# Reading a minibinder's interface with CsgC

A histidine flanked by two arginines is the landmark of this site on CsgC, a curli assembly protein from Sphingomonadales. It sits in one of two target strands that a 94-residue minibinder pairs with. Nothing here has been assayed: the structures and all effects on binding are a model's predictions.

Target: MILPSCLAALLLPFASSTVPAMSDLPDALTLEVRQQGDTLEIQLIGDSPRTQQVSYLLEVTGQSSSRHRGKTTLAAHARTVLSTVRTTPGKSWCVRLLAEEEGREPYEILEGSCDAEG

Starting binder: MRIRIRLDDVDVEIEITFDDDEVTVRRDREDDDDGDEYYFYLPFRNGDEFEDEFNDPDGTRVTFEIEDEDDTVTVFIYINDDDDEDPLRIRIRR

The predicted pose of the binder on its target:
């Protein structure tokens, strides 16, 4: 007796839309940083369980430096690469993200050799 | 659509590429095949705003402001952030 009970297991717990999450949601903005040979690649990733506007300041310091500020709307459940930076890292490098989401305190992500005084 | 801007005073070429859903800004220095690259993915939506700034070791600073409103993308380009200088302004209707 083989029941394809997988069809009955399509009980999507739509209750997953349950929590009016204020402070405990996963961060919608994250960084992926990769060093490949002589190139440092930084990707700013947006991935939100809800449609929301976000804003960010991404600072990359290496041989040259750059600042990337943006404000955009993330679609729910759609992973989006918001910015890609490819640069020469030099002797040391730092990537700093300051992120703001609706209804949450701003947060900061650091990668690399960031100077705490800076 | 592709816009190429030569900044002769600082030996920098800026290339801005516009596609339906994406703006890419690339900065190339003359004489340097290893110039930094910058990619800027914009799923253009009304009310989106972006600002980018590059600082080279020689002290050159170039700032971009990109505004996407309705059918128009406007790019402002500032060299060395002189308050007395008007920015280069590029306006594109999509």
């Amino acid at each position: 007796m083989i029941l394809p009970s997988c069809l009955a297991a399509l009980l999507l717990p739509f209750a997953s839309s349950t929590v009016p999450a204020m402070s405990d949601l996963p961060d919608a903005l994250t960084l992926e940083v990769r060093q490949q040979g002589d190139t440092l690649e930084i990707q700013l990733i947006g991935d939100s369980p809800r449609t929301q506007q976000v804003s960010y300041l991404l600072e990359v310091t290496g041989q040259s430096s750059s600042r990337h500020r943006g404000k955009t709307t993330l679609a729910a459940h759609a992973r989006t690469v918001l910015s890609t930076v490819r640069t020469t890292p030099g002797k040391s490098w730092c990537v700093r993200l300051l992120a703001e989401e609706e209804g949450r305190e701003p947060y900061e992500i650091l990668e690399g050799s960031c100077d705490a005084e800076g | 659509m592709r816009i190429r801007i030569r900044l002769d005073d600082v030996d920098v070429e800026i290339e801005i590429t516009f596609d339906d859903d994406e703006v890419t800004v690339r900065r190339d220095r003359e004489d340097d095949d290893d110039g930094d690259e910058y990619y800027f993915y914009l799923p253009f939506r009304n009310g989106d705003e972006f600002e980018d700034e590059f600082n080279d070791p020689d002290g050159t600073r170039v700032t971009f402001e990109i505004e996407d409103e309705d059918d128009t993308v406007t790019v402002f380009i500032y060299i060395n952030d002189d308050d007395d200088e008007d920015p280069l302004r590029i306006r594109i209707r999509r």

The binder's strand 5 runs along target S65 to K71, past that histidine, H68, while its strand 4 follows target L82 to R86. Each candidate is made from, and compared with, the best design so far, the incumbent.

## E53Q

Binder E53, in strand 5, pairs its backbone with target R67. The E53Q variant is predicted to keep the incumbent's affinity, and the starting design stays. Glutamine preserves the pairing, which suggests that the negative charge contributes little in this pose.

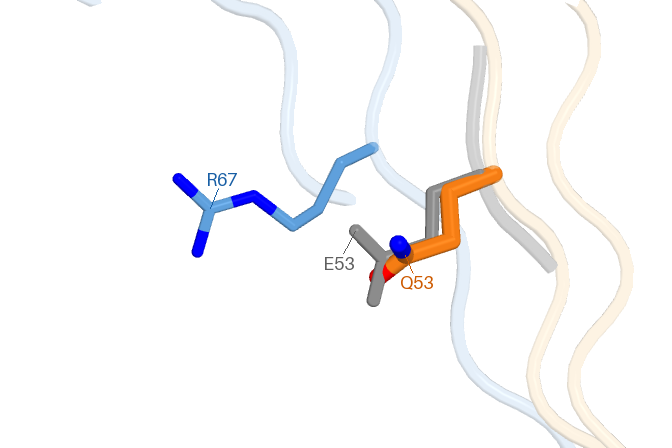
E53Q beside target R67, with the old side chain gray, the new one orange and the target blue. Each close-up shows one of several predicted models, with close polar atoms joined by dashes; only those that persist from model to model count as bonds in the text.

## D52L

Next door, binder D52 hydrogen-bonds to target H68. After D52L, the binder shows a computed gain in affinity, and this candidate becomes the incumbent. Leucine lies against the histidine, binder F54 gives up its own contact with that ring, and binder E37 gains a salt bridge to target R86. Covering the ring with nonpolar surface is probably worth more than a hydrogen bond that competes with water.

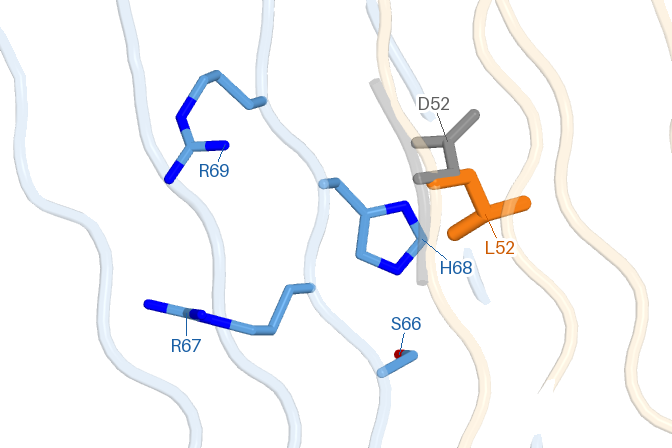
D52L with target S66, R67, H68 and R69.

## Y38N

Binder Y38, in strand 4, rests against target S66, H68 and V85. For Y38N the prediction is weaker binding. Asparagine only grazes target R86 and T87, while binder D36 loses its packing against T87 and Y39 its hydrogen bond to R86. A small amide probably cannot cover the surface that a ring spans between the two target strands.

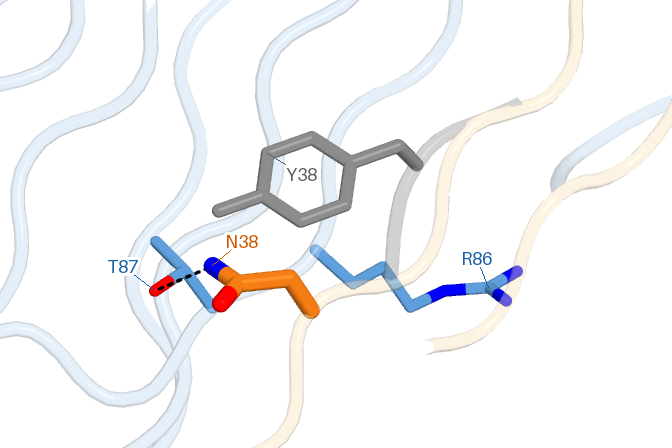
Y38N near target R86 and T87, with the old binder superposed on the new pose.

## L42I

Binder L42, further along strand 4, has no lasting contact with the target. One would expect the L42I variant to bind more weakly than the incumbent. Isoleucine reaches target S83, but the pose moves: binder E37 and Y38 find new contacts, while D36 lets go of target T87 and E37 loses its backbone pairing with R86. In this sequence, the trade appears unfavorable.

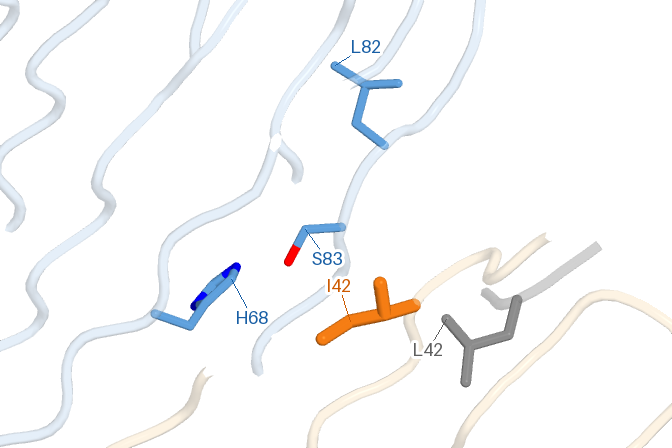
L42I with target H68, L82 and S83, the old binder superposed on the new pose.

## P57S

Binder P57, in the loop after strand 5, leans on target Q63 and S64. The sequence containing P57S is predicted to bind far more loosely. No reliable pose emerges, so there are no new contacts to read. Proline restricts the backbone, and losing that restraint may loosen the end of the paired strand.

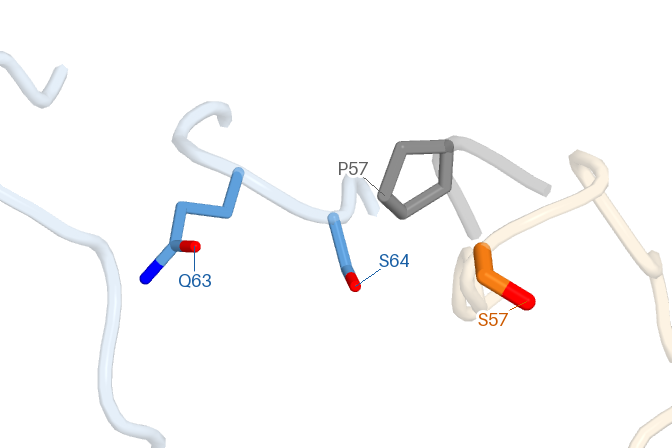
P57S near target Q63 and S64, with the variant superposed on the earlier pose.

## Y38H

Here histidine replaces the binder tyrosine that covers target S66, H68 and V85. Y38H leaves the modelled strength of the interaction about where it was, and the incumbent stays. The smaller ring still meets H68 and V85, although the S66 contact goes, as does a hydrogen bond from binder R45 to the target T73 backbone. Set beside asparagine, this suggests that a flat ring matters more than tyrosine's hydroxyl.

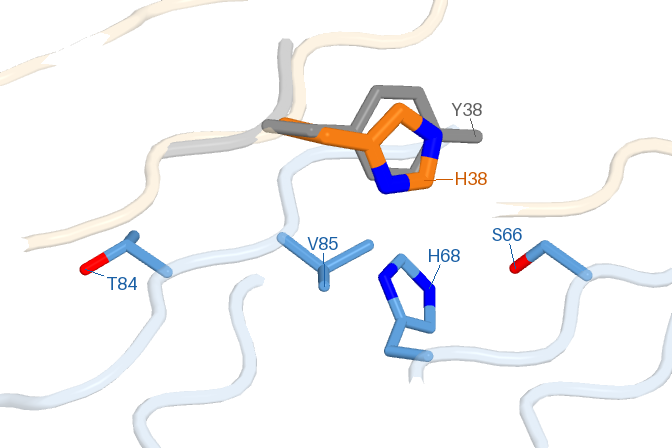
Y38H with target S66, H68, T84 and V85.

## D34S, Y39I, P43H and E53K

Binder loop residues D34 and P43 touch target T88 and, faintly, T72. Binder Y39 pairs with target T84 and also contacts S83 and R86, while E53 pairs with R67. This variant is expected to lose much of its affinity, and it has no dependable pose. A lysine facing R67 could be repelled, but the substitutions cannot be judged separately here.

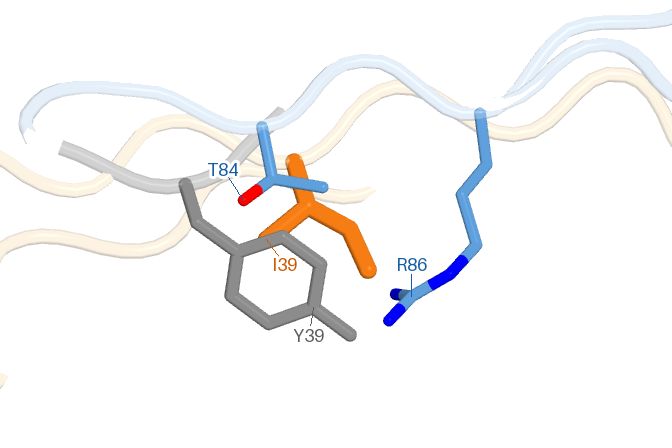
Y39I near target T84 and R86, with the variant superposed on the earlier pose.

## E49L

Binder E49, early in strand 5, pairs its backbone with target K71. After E49L, predicted affinity falls steeply, and the model cannot settle on a complex. Leucine could make the same backbone bonds, so the contacts do not explain this. Glutamate may offer a useful general attraction to this basic stretch.

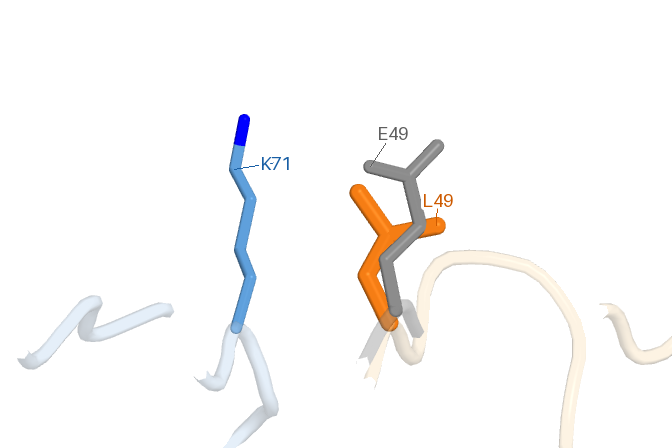
E49L beside target K71.

## E37W, E51M, F54D and P57S

Binder E37 and E51 each combine backbone pairing with a salt bridge, to target R86 and R69 respectively. Binder F54 lies against target S66, and P57 against Q63 and S64. The prediction for the set is much weaker binding, with no trustworthy pose. Removing the salt bridges may hurt, but P57S was very costly alone and could suffice.

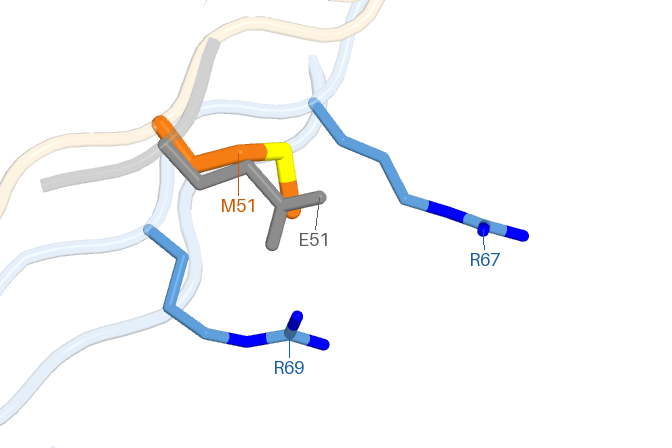
E51M with target R67 and R69.

## R29L

Binder R29 sits in a loop and makes no persistent target contact. One would expect the R29L variant, going by the model, to bind far more weakly. Its placement is uncertain, and the contacts offer no explanation. The arginine might help organize the acidic binder loop that follows it.

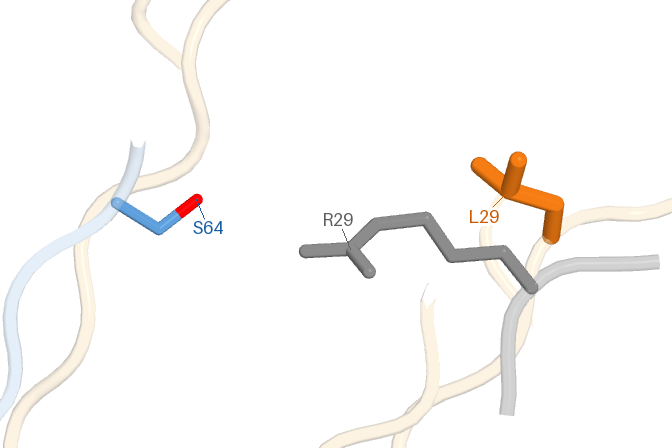
R29L near target S64.

## Y39F, F50L, E51R and F54Y

Binder Y39 contacts target S83, T84 and R86, and F50 brushes Y56, R69, G70 and T72. Binder E51 forms a salt bridge with target R69, and F54 touches S66. The sequence containing these substitutions is computed to bind much more loosely, without a convincing pose. Setting arginine opposite R69 is a plausible cause, though it is not isolated.

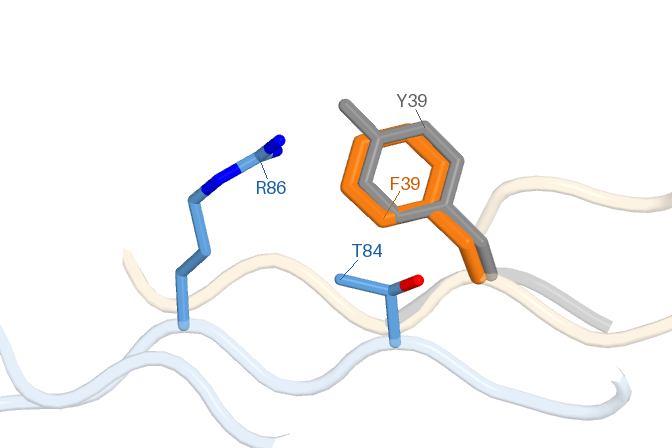
Y39F with target T84 and R86.

## E37I

Binder E37, just before strand 4, holds target R86 through both backbone and charge. E37I weakens the predicted interaction and leaves the pose unresolved. Isoleucine cannot form the salt bridge, which may account for the loss.

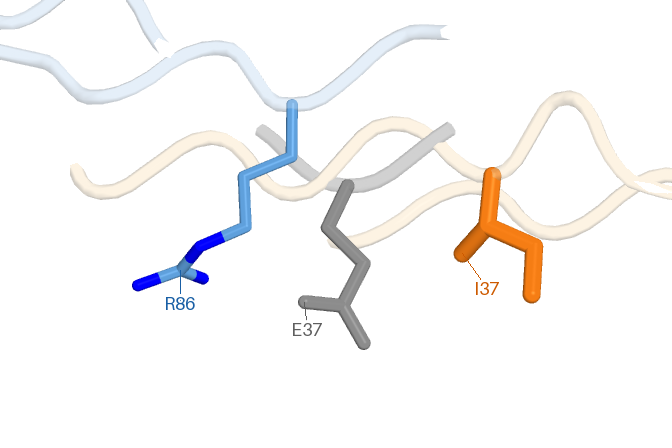
E37I near target R86, with the variant superposed on the earlier pose.

## Y41W

Binder Y41, in strand 4, rests on target T80 and L82 and pairs its backbone with L82. The Y41W variant is predicted to lose affinity. Tryptophan keeps those contacts, but binder Y39 no longer lies against target R86. The larger ring seems to add nothing and may disturb its neighbor on the same face of the strand.

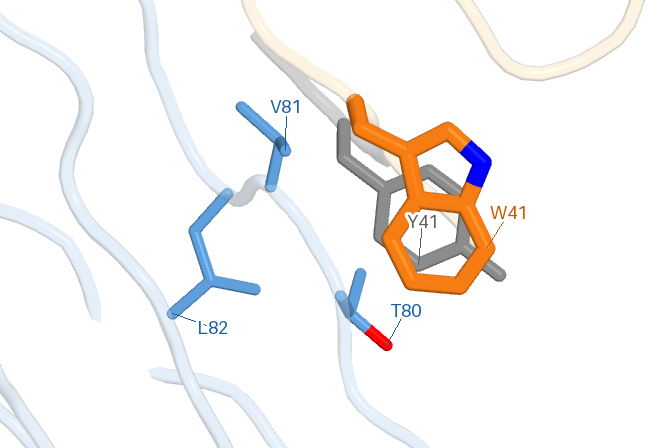
Y41W with target T80, V81 and L82.

## R29Q, D34V, F50Y and F54Q

Binder R29 has no stable partner on the target, D34 touches T88, F50 skims Y56, R69, G70 and T72, and F54 meets S66. After these substitutions, the binder shows a large computed loss in affinity and cannot be placed reliably. Losing R29 is a suspect, given R29L, but any of the others could contribute.

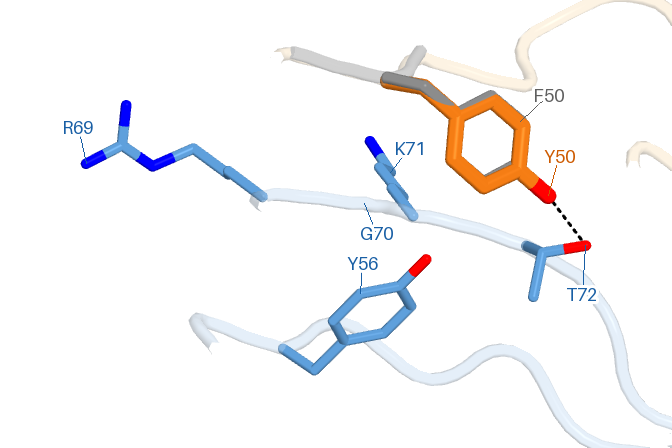
F50Y with target Y56, R69, G70, K71 and T72.

## P57A

Alanine now replaces the binder proline that sits against target Q63 and S64. For P57A the model's verdict is far weaker binding, with no secure pose. Since alanine and serine fare alike, serine's polarity is an unlikely culprit. The proline ring, through its shape or its backbone restraint, seems to be what counts.

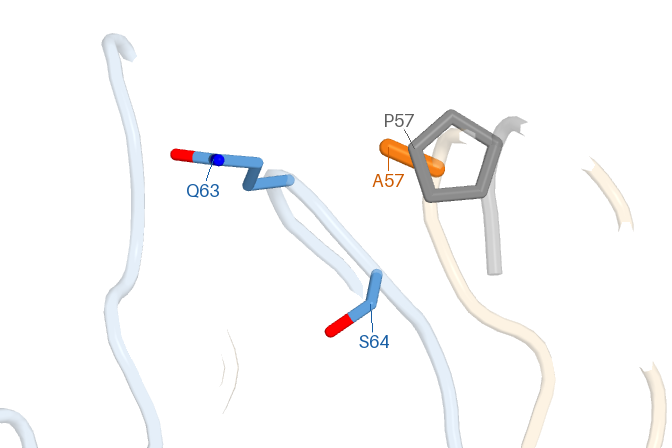
P57A near target Q63 and S64, with the variant superposed on the earlier pose.

## V12I, Y39E, F40L and L42I

Binder V12, in strand 2, and L42 have no sustained target contacts. Binder Y39 pairs with target T84 and contacts S83 and R86, while F40 grazes H68, L82 and S83. One would expect this variant to bind more tightly, and it becomes the incumbent with all four substitutions.

The pose shifts along strand 4. Binder E39 now pairs with target R86, and E37 moves on to T87 and T88, while D36 releases T87. Binder L40 settles against H68, I42 lightly touches H68, L82 and S83, and I12 stays out of the interface. The new register may suit a leucine beside the histidine and an acid near R86. No single substitution earns the credit, and L42I was unfavorable alone, so context evidently matters.

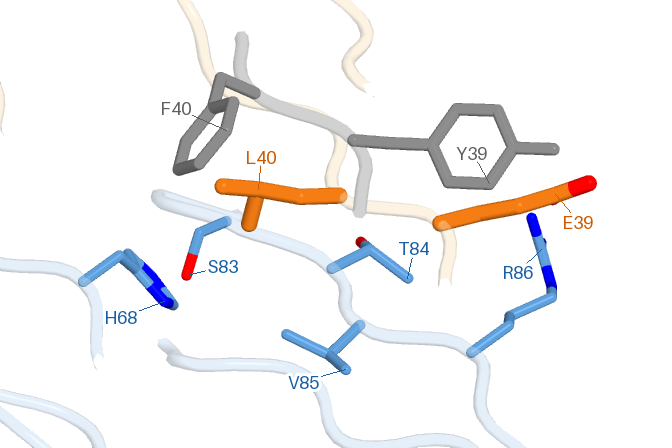
Y39E and F40L with target H68, S83, T84, V85 and R86, the old binder superposed on the new pose.

## E53K

In the new incumbent, binder E53 has a salt bridge to target R67 as well as its backbone pairing. The sequence containing E53K is predicted to bind far more loosely, and no credible pose is found. Neutral glutamine was tolerated in the starting design, so repulsion between lysine and arginine is a likelier explanation than simple loss of the acid.

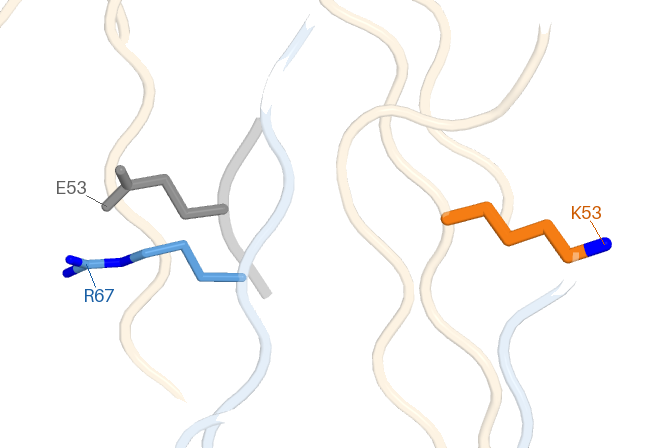
E53K near target R67, with the variant superposed on the earlier pose.

## D36E

Binder D36, in the loop before strand 4, now makes only glancing contact with target Q63 and T88. D36E strengthens the modelled interaction and is carried into the incumbent. Glutamate hydrogen-bonds to the backbone of target Q63 and S64 and to the S64 side chain, and it nestles against both residues and P89. Binder P57 loses its contact with S64. The extra methylene probably gives the carboxylate enough reach to engage this target loop.

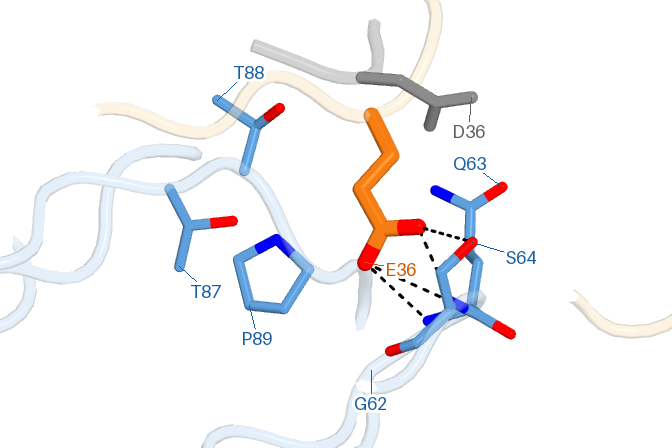
D36E with target G62, Q63, S64, T87, T88 and P89.

## F50Y

Binder F50, in strand 5, only brushes target R69 in this pose. The F50Y variant is predicted to suffer a large loss of affinity, so the incumbent stays. Tyrosine makes faint contacts with target Y56, R69 and G70, which do not explain so large an effect. Its hydroxyl may shed water without finding a partner.

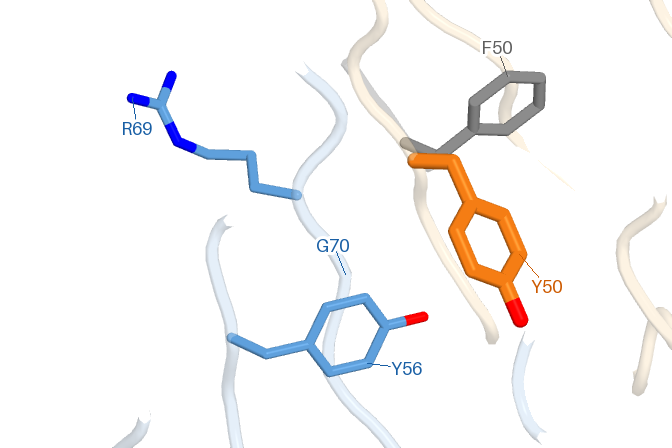
F50Y with target Y56, R69 and G70.

## The resulting design

The best design carries V12I, D36E, Y39E, F40L, L42I and D52L. It is predicted to bind far better than the start, and its modelled interface is confident.

Final binder: MRIRIRLDDVDIEIEITFDDDEVTVRRDREDDDDGEEYELYIPFRNGDEFELEFNDPDGTRVTFEIEDEDDTVTVFIYINDDDDEDPLRIRIRR

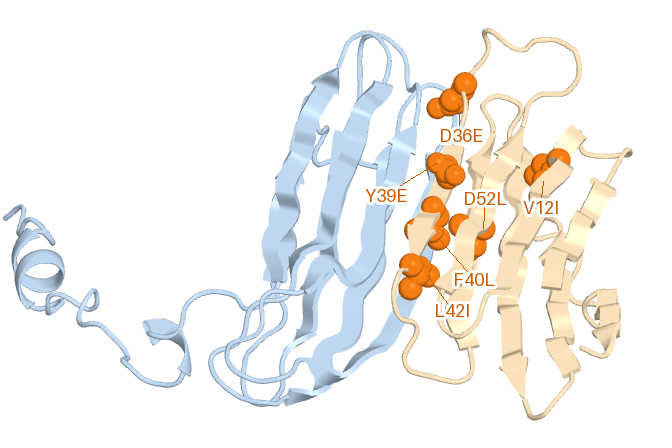
The final complex, with the target pale blue, the binder pale orange and side chains that differ from the start as orange spheres.

## What CsgC wants from a binder

The predictions favor backbone pairing along both target strands: binder E51, E53 and N55 with target R69, R67 and S65, and binder E39 and Y41 with target R86 and T84. They favor acids facing the arginines, with E51 and E53 supplying the final salt bridges.

Between the strands, the preference is for nonpolar or ring surfaces. Binder L40 covers target H68, F54 meets S66, and position 38 takes tyrosine or histidine against V85. Leucine is favored over aspartate at binder position 52, although it is not among the final contacts. At the target's Q63 and S64 loop, the predictions favor the reach of binder E36 and a proline at 57, with R29 and D56 also hydrogen-bonding to S64.

They disfavor a positive charge opposite target R67 and, in the backgrounds tried, aliphatic replacements for binder R29, E37 or E49, asparagine at 38, tryptophan at 41 and tyrosine at 50. Even a residue with little visible contact may be costly to change.